Swapping residues in a nanobody against an Oceanospirillum cyclase

The target is a cyclase from Oceanospirillum, or possibly one domain of it: MAMFVVNHKVNDFSTWKLVYDAHQATRNKFGIHDHFVIQSENDPNDVTIIGEGTEQHLRAFLASDELLNAMHSAGVIGEPKVIVGEDCL

The starting nanobody, numbered sequentially along its chain, is: QVQLVESGGGSVQAGGSLRLSCAASGRTFVITAVAWFRQAPGKERENVAVIRRSDGSTYYAESVKGRFTISRDNAKNTVYLQMNSLKPEDTAVYYCAAQFLWFDDPTNEENYAYWGQGTQVTVSS

A model of the two together, with the target as the first chain:
Amino acid sequence: MAMFVVNHKVNDFSTWKLVYDAHQATRNKFGIHDHFVIQSENDPNDVTIIGEGTEQHLRAFLASDELLNAMHSAGVIGEPKVIVGEDCL
Amino acid sequence: QVQLVESGGGSVQAGGSLRLSCAASGRTFVITAVAWFRQAPGKERENVAVIRRSDGSTYYAESVKGRFTISRDNAKNTVYLQMNSLKPEDTAVYYCAAQFLWFDDPTNEENYAYWGQGTQVTVSS
């Protein structure tokens, strides 16, 4: 299992969250399990997602047209930043 | 969503130069980085160079550092790889690739969503 951290800005958190939640079936198809969805204390539209998946499925998802389209529909702006790694605990 | 077309490959004598081009079309505004990868016969594909869109920062494989330069012409949606002091070991199919997420390791080919068809570079002794 690989861990991921995604950080990006959104136009509006409530709108983003609705699309994010509706996208759960697609994440399940890729075997992706989110653990946390975090809003920055200083900016409610600065969103961090932390989760896990198998490395192969996670990499396929992160390079997919499905994700690109979902981010566009959800109002993600700027450059989404991604870390993929291992849980060292 | 993004199409990439490489050009500029060919045959050259050792010590020579070539300039590869990667023309992007489609939804090019989503691109966060463009990279060149290469695959020699019987070898695994390897990263050669990366250029990031946001700050123009670059990465080079150690084997090409000081000889190759990656650059970008935003008006033409084109990325270049200037290859100088070519060696027979540089013989490979060269691929242009693009990311739409910003990854902290931009050299991993699995992070690249869009790929060109490749262009052959042959360096003879």
């Amino acid at each position: 299992m690989a861990m991921f951290v995604v950080n990006h800005k959104v136009n509006d958190f409530s709108t983003w969250k609705l699309v994010y939640d509706a996208h759960q079936a697609t994440r399940n198809k890729f075997g992706i399990h989110d653990h946390f969805v975090i809003q920055s204390e200083n900016d409610p539209n600065d969103v961090t997602i932390i989760g896990e998946g198998t490395e192969q499925h996670l990499r396929a998802f992160l390079a997919s047209d499905e994700l690109l389209n979902a981010m566009h529909s959800a109002g993600v702006i700027g450059e989404p930043k991604v870390i993929v790694g291992e849980d060292c605990l | 969503q993004v199409q990439l077309v490489e050009s500029g490959g060919g045959s050259v004598q050792a010590g020579g130069s070539l300039r590869l081009s990667c023309a992007a079309s489609g939804r090019t505004f989503v691109i966060t980085a463009v990279a060149w990868f290469r695959q020699a016969p019987g070898k695994e594909r390897e990263n050669v160079a990366v250029i990031r869109r946001s700050d123009g920062s670059t990465y080079y494989a150690e084997s090409v550092k000081g000889r190759f330069t990656i650059s970008r012409d935003n008006a033409k949606n084109t990325v270049y790889l200037q290859m100088n002091s070519l060696k027979p070991e540089d013989t490979a199919v060269y691929y242009c690739a693009a990311q739409f997420l910003w990854f902290d390791d931009p050299t991993n080919e699995e992070n690249y969503a869009y790929w060109g068809q490749g262009t052959q570079v042959t360096v003879s002794s």

Every structure and every change in binding described here is a prediction, and none has been measured.

What does N108R, in the nanobody's CDR3 loop, do to the starting design?

Result: A predicted gain. N108 only grazes R59 on a target helix. The longer arginine lies against R59 and forms a salt bridge with the target's E55, while the binder's E110 no longer sits near that acid. These benefits seem to outweigh bringing two arginines together. This design becomes the baseline, the best so far, on which the next swap is made.

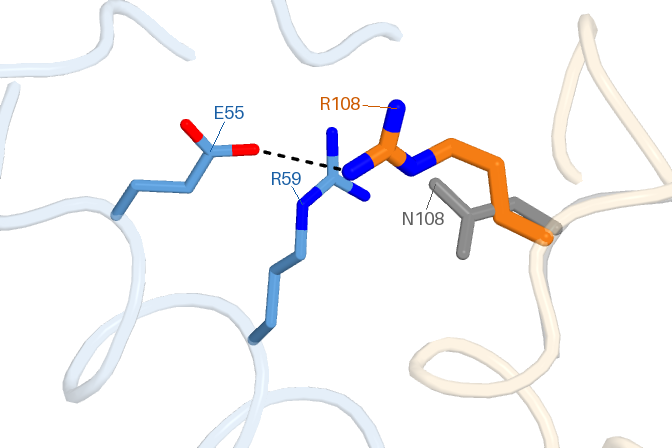
N108R beside the target's E55 and R59, with the old side chain gray, the new one orange and target residues blue. Throughout, dashed lines are the polar contacts of just the one model drawn; the text goes by what most predictions agree on, which may be fewer bonds.

How does the baseline respond to V30S in CDR1?

Result: Predicted binding is greatly reduced. V30 rests against the target's helical L68, a hydrophobic pairing that a small, polar serine is unlikely to reproduce. The variant has no reliably modelled position on the target, so its contacts are unknown. V30 stays.

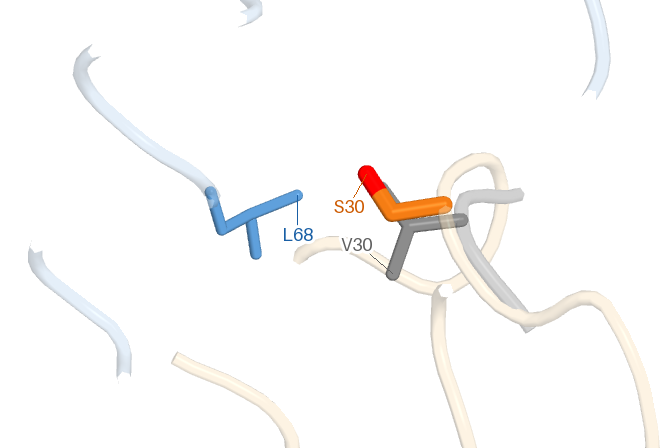
V30S with the target's L68.

What happens with D104L in CDR3?

Result: The swap is predicted to be very damaging. D104 makes a backbone-to-backbone hydrogen bond with V82 on a target strand. Leucine has the same backbone groups, yet no dependable complex emerges. The aspartate side chain may help shape the loop, though the contacts do not show this. The baseline is unchanged.

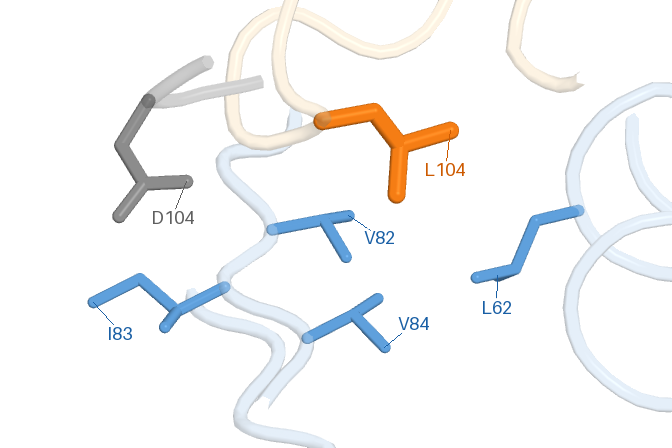
D104L laid onto the earlier design's pose, with the target's L62, V82, I83 and V84.

What comes of R27S + D104Y, in CDR1 and CDR3?

Result: A large predicted loss. In the baseline, the binder's R27 just brushes the target's L68 and N69, and D104 pairs with V82. The variant's placement is too uncertain to interpret. A bulky residue at 104 may again be the trouble, but R27S could contribute. Neither swap is kept.

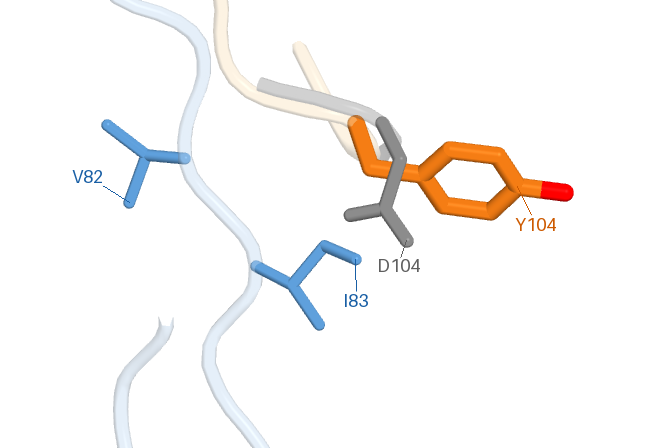
D104Y with the target's V82 and I83.

How does T32V in CDR1 fare?

Result: The modelled interaction gets much stronger. Threonine and valine are similar in shape, and both lie against E79 in a target loop. The contact changes are elsewhere: the binder's R52 gains a salt bridge with E79, and its F103 reaches the target's V84. Less favorably, the binder's W102 leaves the target's K81, and E110 is near E55 again. Replacing a hydroxyl with a methyl may settle the neighboring loops into a better fit. T32V joins the baseline.

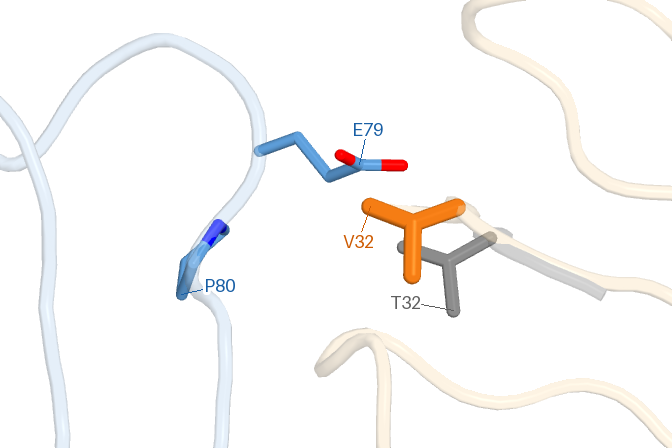
T32V with the target's E79 and P80.

What is the effect of A113G in CDR3?

Result: Predicted binding falls sharply. The methyl group of A113 sits against the target's helical A63, which glycine hardly reaches. The binder's W102 shifts from E79 to K81, and both the R52 salt bridge and the contact between F103 and V84 disappear. Losing the methyl while making the backbone more flexible plausibly unsettles the loop. Alanine remains.

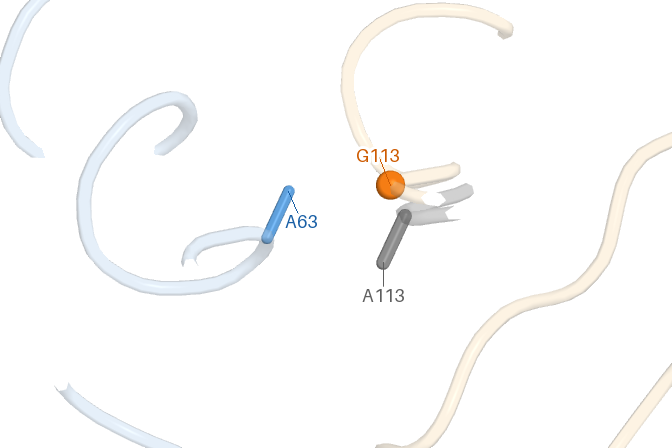
A113G with the target's A63.

What about V30S + N111D, in CDR1 and CDR3?

Result: The pair is predicted to be strongly damaging. D111 turns a hydrogen bond with the target's R59 into a salt bridge, but S30 keeps only a faint contact with L68. The binder's Q1 comes away from D65 and L68, and R52 loses its bridge to E79. New contacts from the binder's S54, W102 and Y114 apparently do not compensate. Its earlier showing makes V30S a suspect, though this round cannot separate the swaps. Both are dropped.

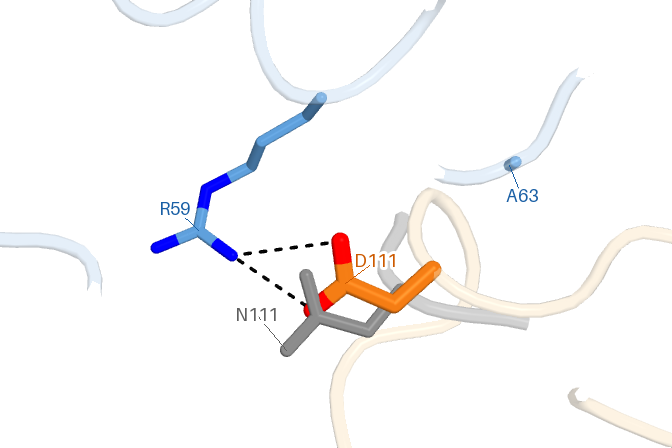
N111D with the target's R59 and A63.

How does the design take F103V + E110P, both in CDR3?

Result: The modelled interaction gets far weaker, with no trustworthy arrangement of the complex. F103 covers the target's L62, V82 and V84, while E110 leans on R59 and lies near the like-charged E55. Valine would cover less of that hydrophobic patch, and proline could distort the loop. Either might be responsible, and the baseline stands.

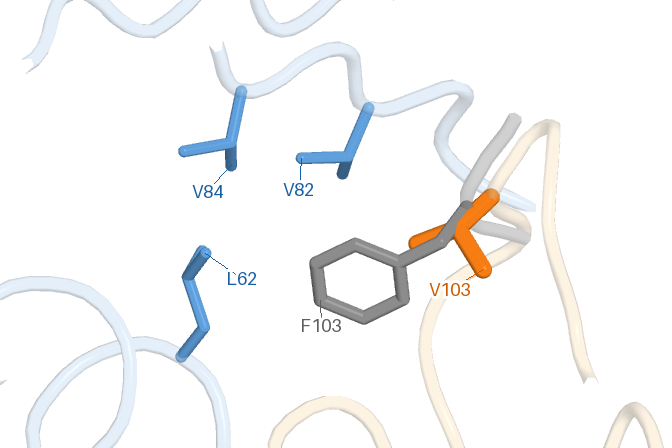
F103V with the target's L62, V82 and V84.

What does V30S do alone, now that the baseline carries T32V?

Result: A predicted loss, though milder than in its first round. Serine scarcely meets the target's L68, and the binder's Q1 slips off D65 and L68 as Y114 moves against them. Every variant with S30 has fared worse, which suggests that L68 needs a nonpolar partner here. V30 is retained.

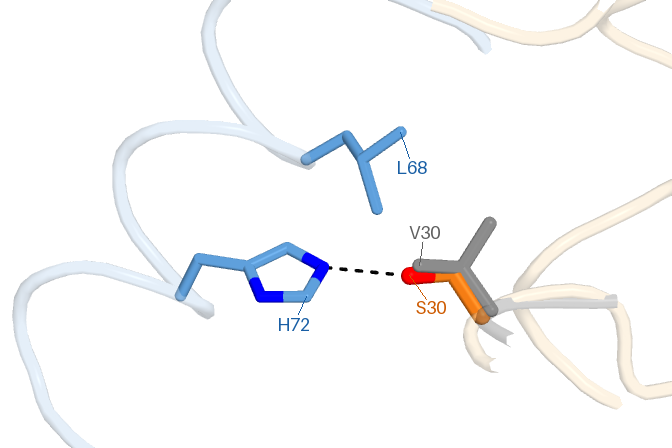
V30S with the target's L68 and H72.

What follows from L101F in CDR3?

Result: Predicted binding is much reduced. L101 nestles among the target's L62, M71, P80 and V82. Phenylalanine keeps these contacts and also reaches V6 and L67, but the neighboring F100 loses the target's L67 and M71, and Q1 loses D65. The larger ring seems to win its contacts by displacing a neighbor. The swap is discarded.

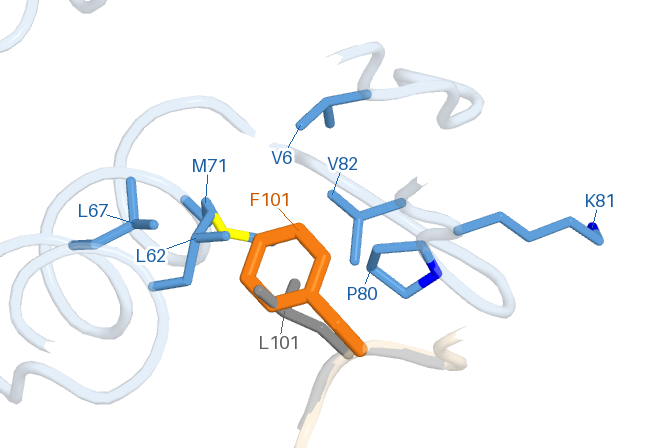
L101F among the target's V6, L62, L67, M71, P80, K81 and V82.

What happens with R53L + N111D, in CDR2 and CDR3?

Result: The pair is predicted to be advantageous. The binder's R53 forms a salt bridge with E79 in the starting design, but has no lasting target contact in this baseline, and neither does L53. D111 replaces the hydrogen bond to R59 with a salt bridge and close side-chain contact, and E110 is no longer near E55. Charge pairing is a plausible explanation, but neither swap is tested alone, so the credit belongs to the pair. Both enter the baseline.

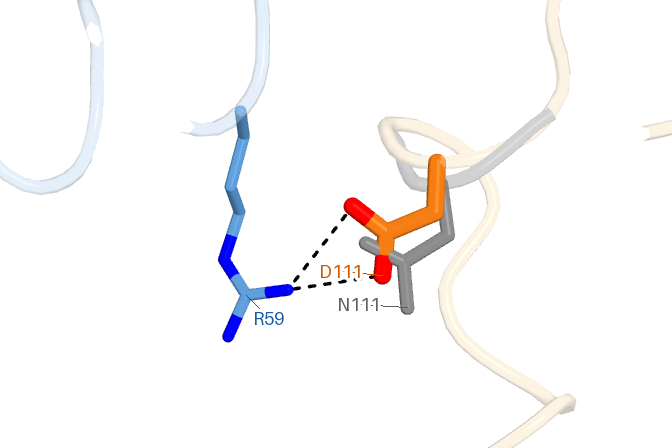
N111D with the target's R59.

How does L101F fare on this updated baseline?

Result: The modelled interaction gets weaker, although by less than before. The ring again adds the target's V6 and L67 to leucine's contacts. This time the binder's F100 loses L67, F103 loses V84, and D104 loses its backbone bond to V82. In both settings, extra bulk appears to disturb the rest of CDR3. L101 stays.

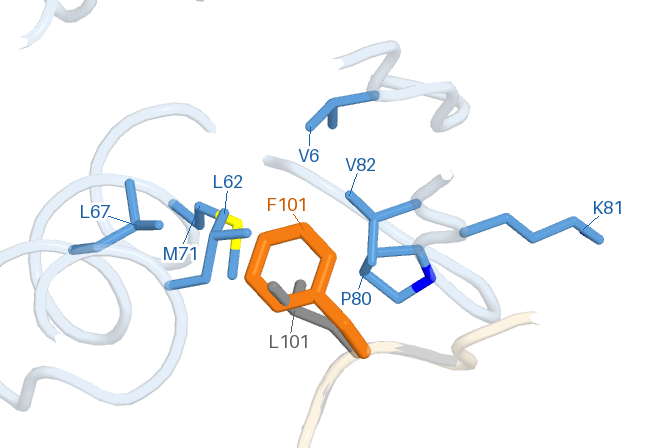
L101F with the target's V6, L62, L67, M71, P80, K81 and V82.

What is the outcome of R27Y + S54D, in CDR1 and CDR2?

Result: A large predicted loss, with no reliable model of the complex. In the baseline, R27 hydrogen-bonds to the target's N69 and S54 to its E79. Tyrosine may not reproduce the first bond, and aspartate would set a negative charge beside E79. Their separate effects are unknown, and neither is carried forward.

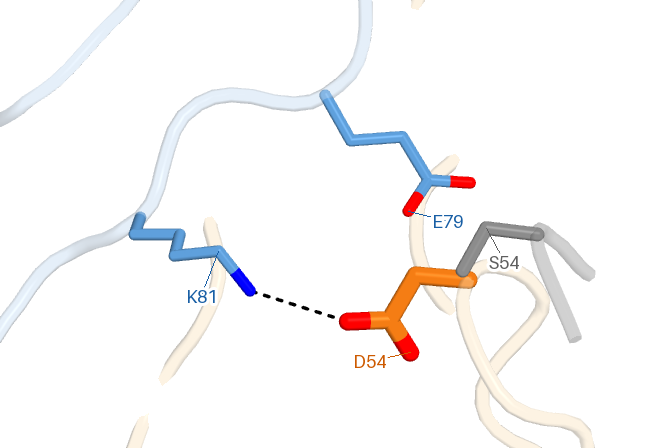
S54D with the target's E79 and K81.

And S54A + F103D, in CDR2 and CDR3?

Result: These swaps are predicted to be highly damaging, and the binder's position becomes uncertain. Alanine lacks the hydroxyl with which serine can bond to the target's E79. Aspartate puts a charge where F103 meets the hydrophobic L62, V82 and V84. Both changes could be costly, and the baseline keeps S54 and F103.

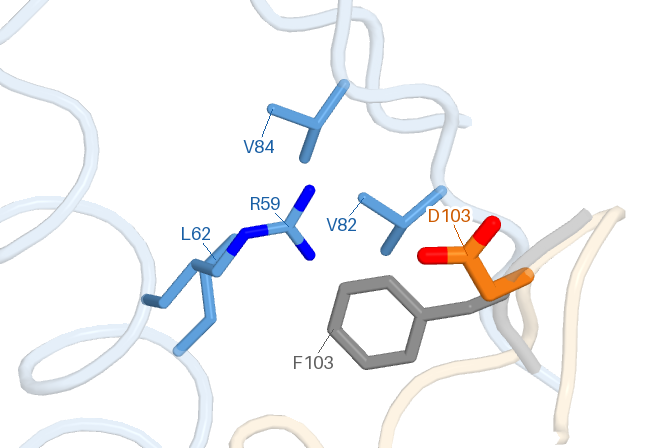
F103D laid onto the earlier design's pose, with the target's R59, L62, V82 and V84.

What does D104S do in CDR3?

Result: Predicted binding is reduced. Serine preserves the backbone bond with the target's V82 but gives up the contact that D104 makes with I83 in this baseline. A small polar residue seems to maintain the strand pairing better than the bulky ones tried, without fully replacing aspartate. D104 remains.

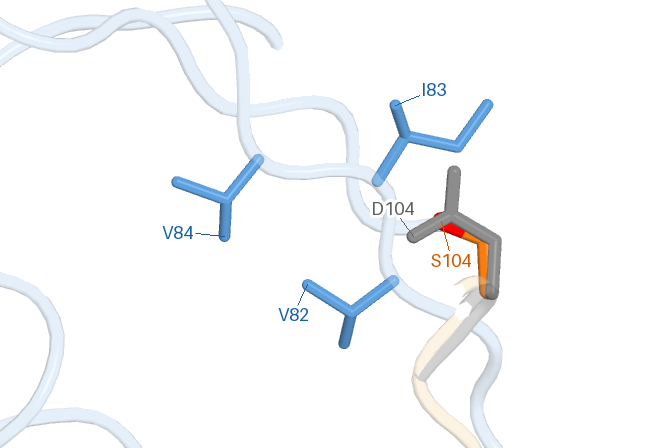
D104S with the target's V82, I83 and V84.

What comes of D104L + E110H, both in CDR3?

Result: The modelled interaction weakens greatly, and no credible placement is found. The swaps replace D104, which meets the target's V82 and I83, and E110, which rests on R59. D104L is very damaging alone on an earlier baseline, so this says little about histidine at 110. Neither is adopted.

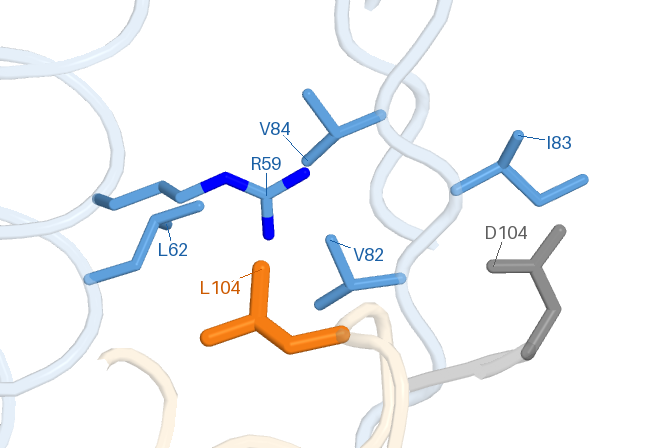
D104L laid onto the earlier design's pose, with the target's R59, L62, V82, I83 and V84.

The best design overall carries T32V + R53L + N108R + N111D. It has a confidently modelled interface and a large predicted gain over the start.

Its sequence is: QVQLVESGGGSVQAGGSLRLSCAASGRTFVIVAVAWFRQAPGKERENVAVIRLSDGSTYYAESVKGRFTISRDNAKNTVYLQMNSLKPEDTAVYYCAAQFLWFDDPTREEDYAYWGQGTQVTVSS

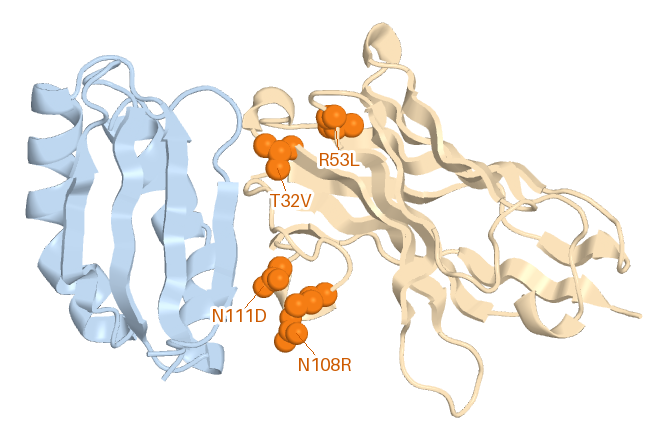
The whole final complex, with the target pale blue, the binder pale orange and side chains that differ from the start shown as orange spheres.

For this target, the predictions favor a hydrophobic CDR3 core of closely fitted side chains. The binder's F100 lies along the target's A63, S64, L67, L68 and M71, L101 sits among L62, M71, P80 and V82, and F103 covers L62, V82 and V84. Beside them, W102 bonds through its backbone to the target's P80 and V82, and D104 to V82. Small nonpolar residues suit the edges, with V30 against the target's L68, V32 against E79 and A113 against A63.

Around that core, the predictions favor complementary charges and hydrogen bonds. The binder's R108 pairs with the target's E55, D111 with R59, and R52 and S54 with E79, while R27 bonds to N69 and Y114 to D65. They disfavor serine at binder position 30, phenylalanine at 101, glycine at 113 and each replacement tried for D104, especially leucine. Changes to R27, S54, F103 and E110 lose only as parts of paired swaps, so the case for keeping each is less certain.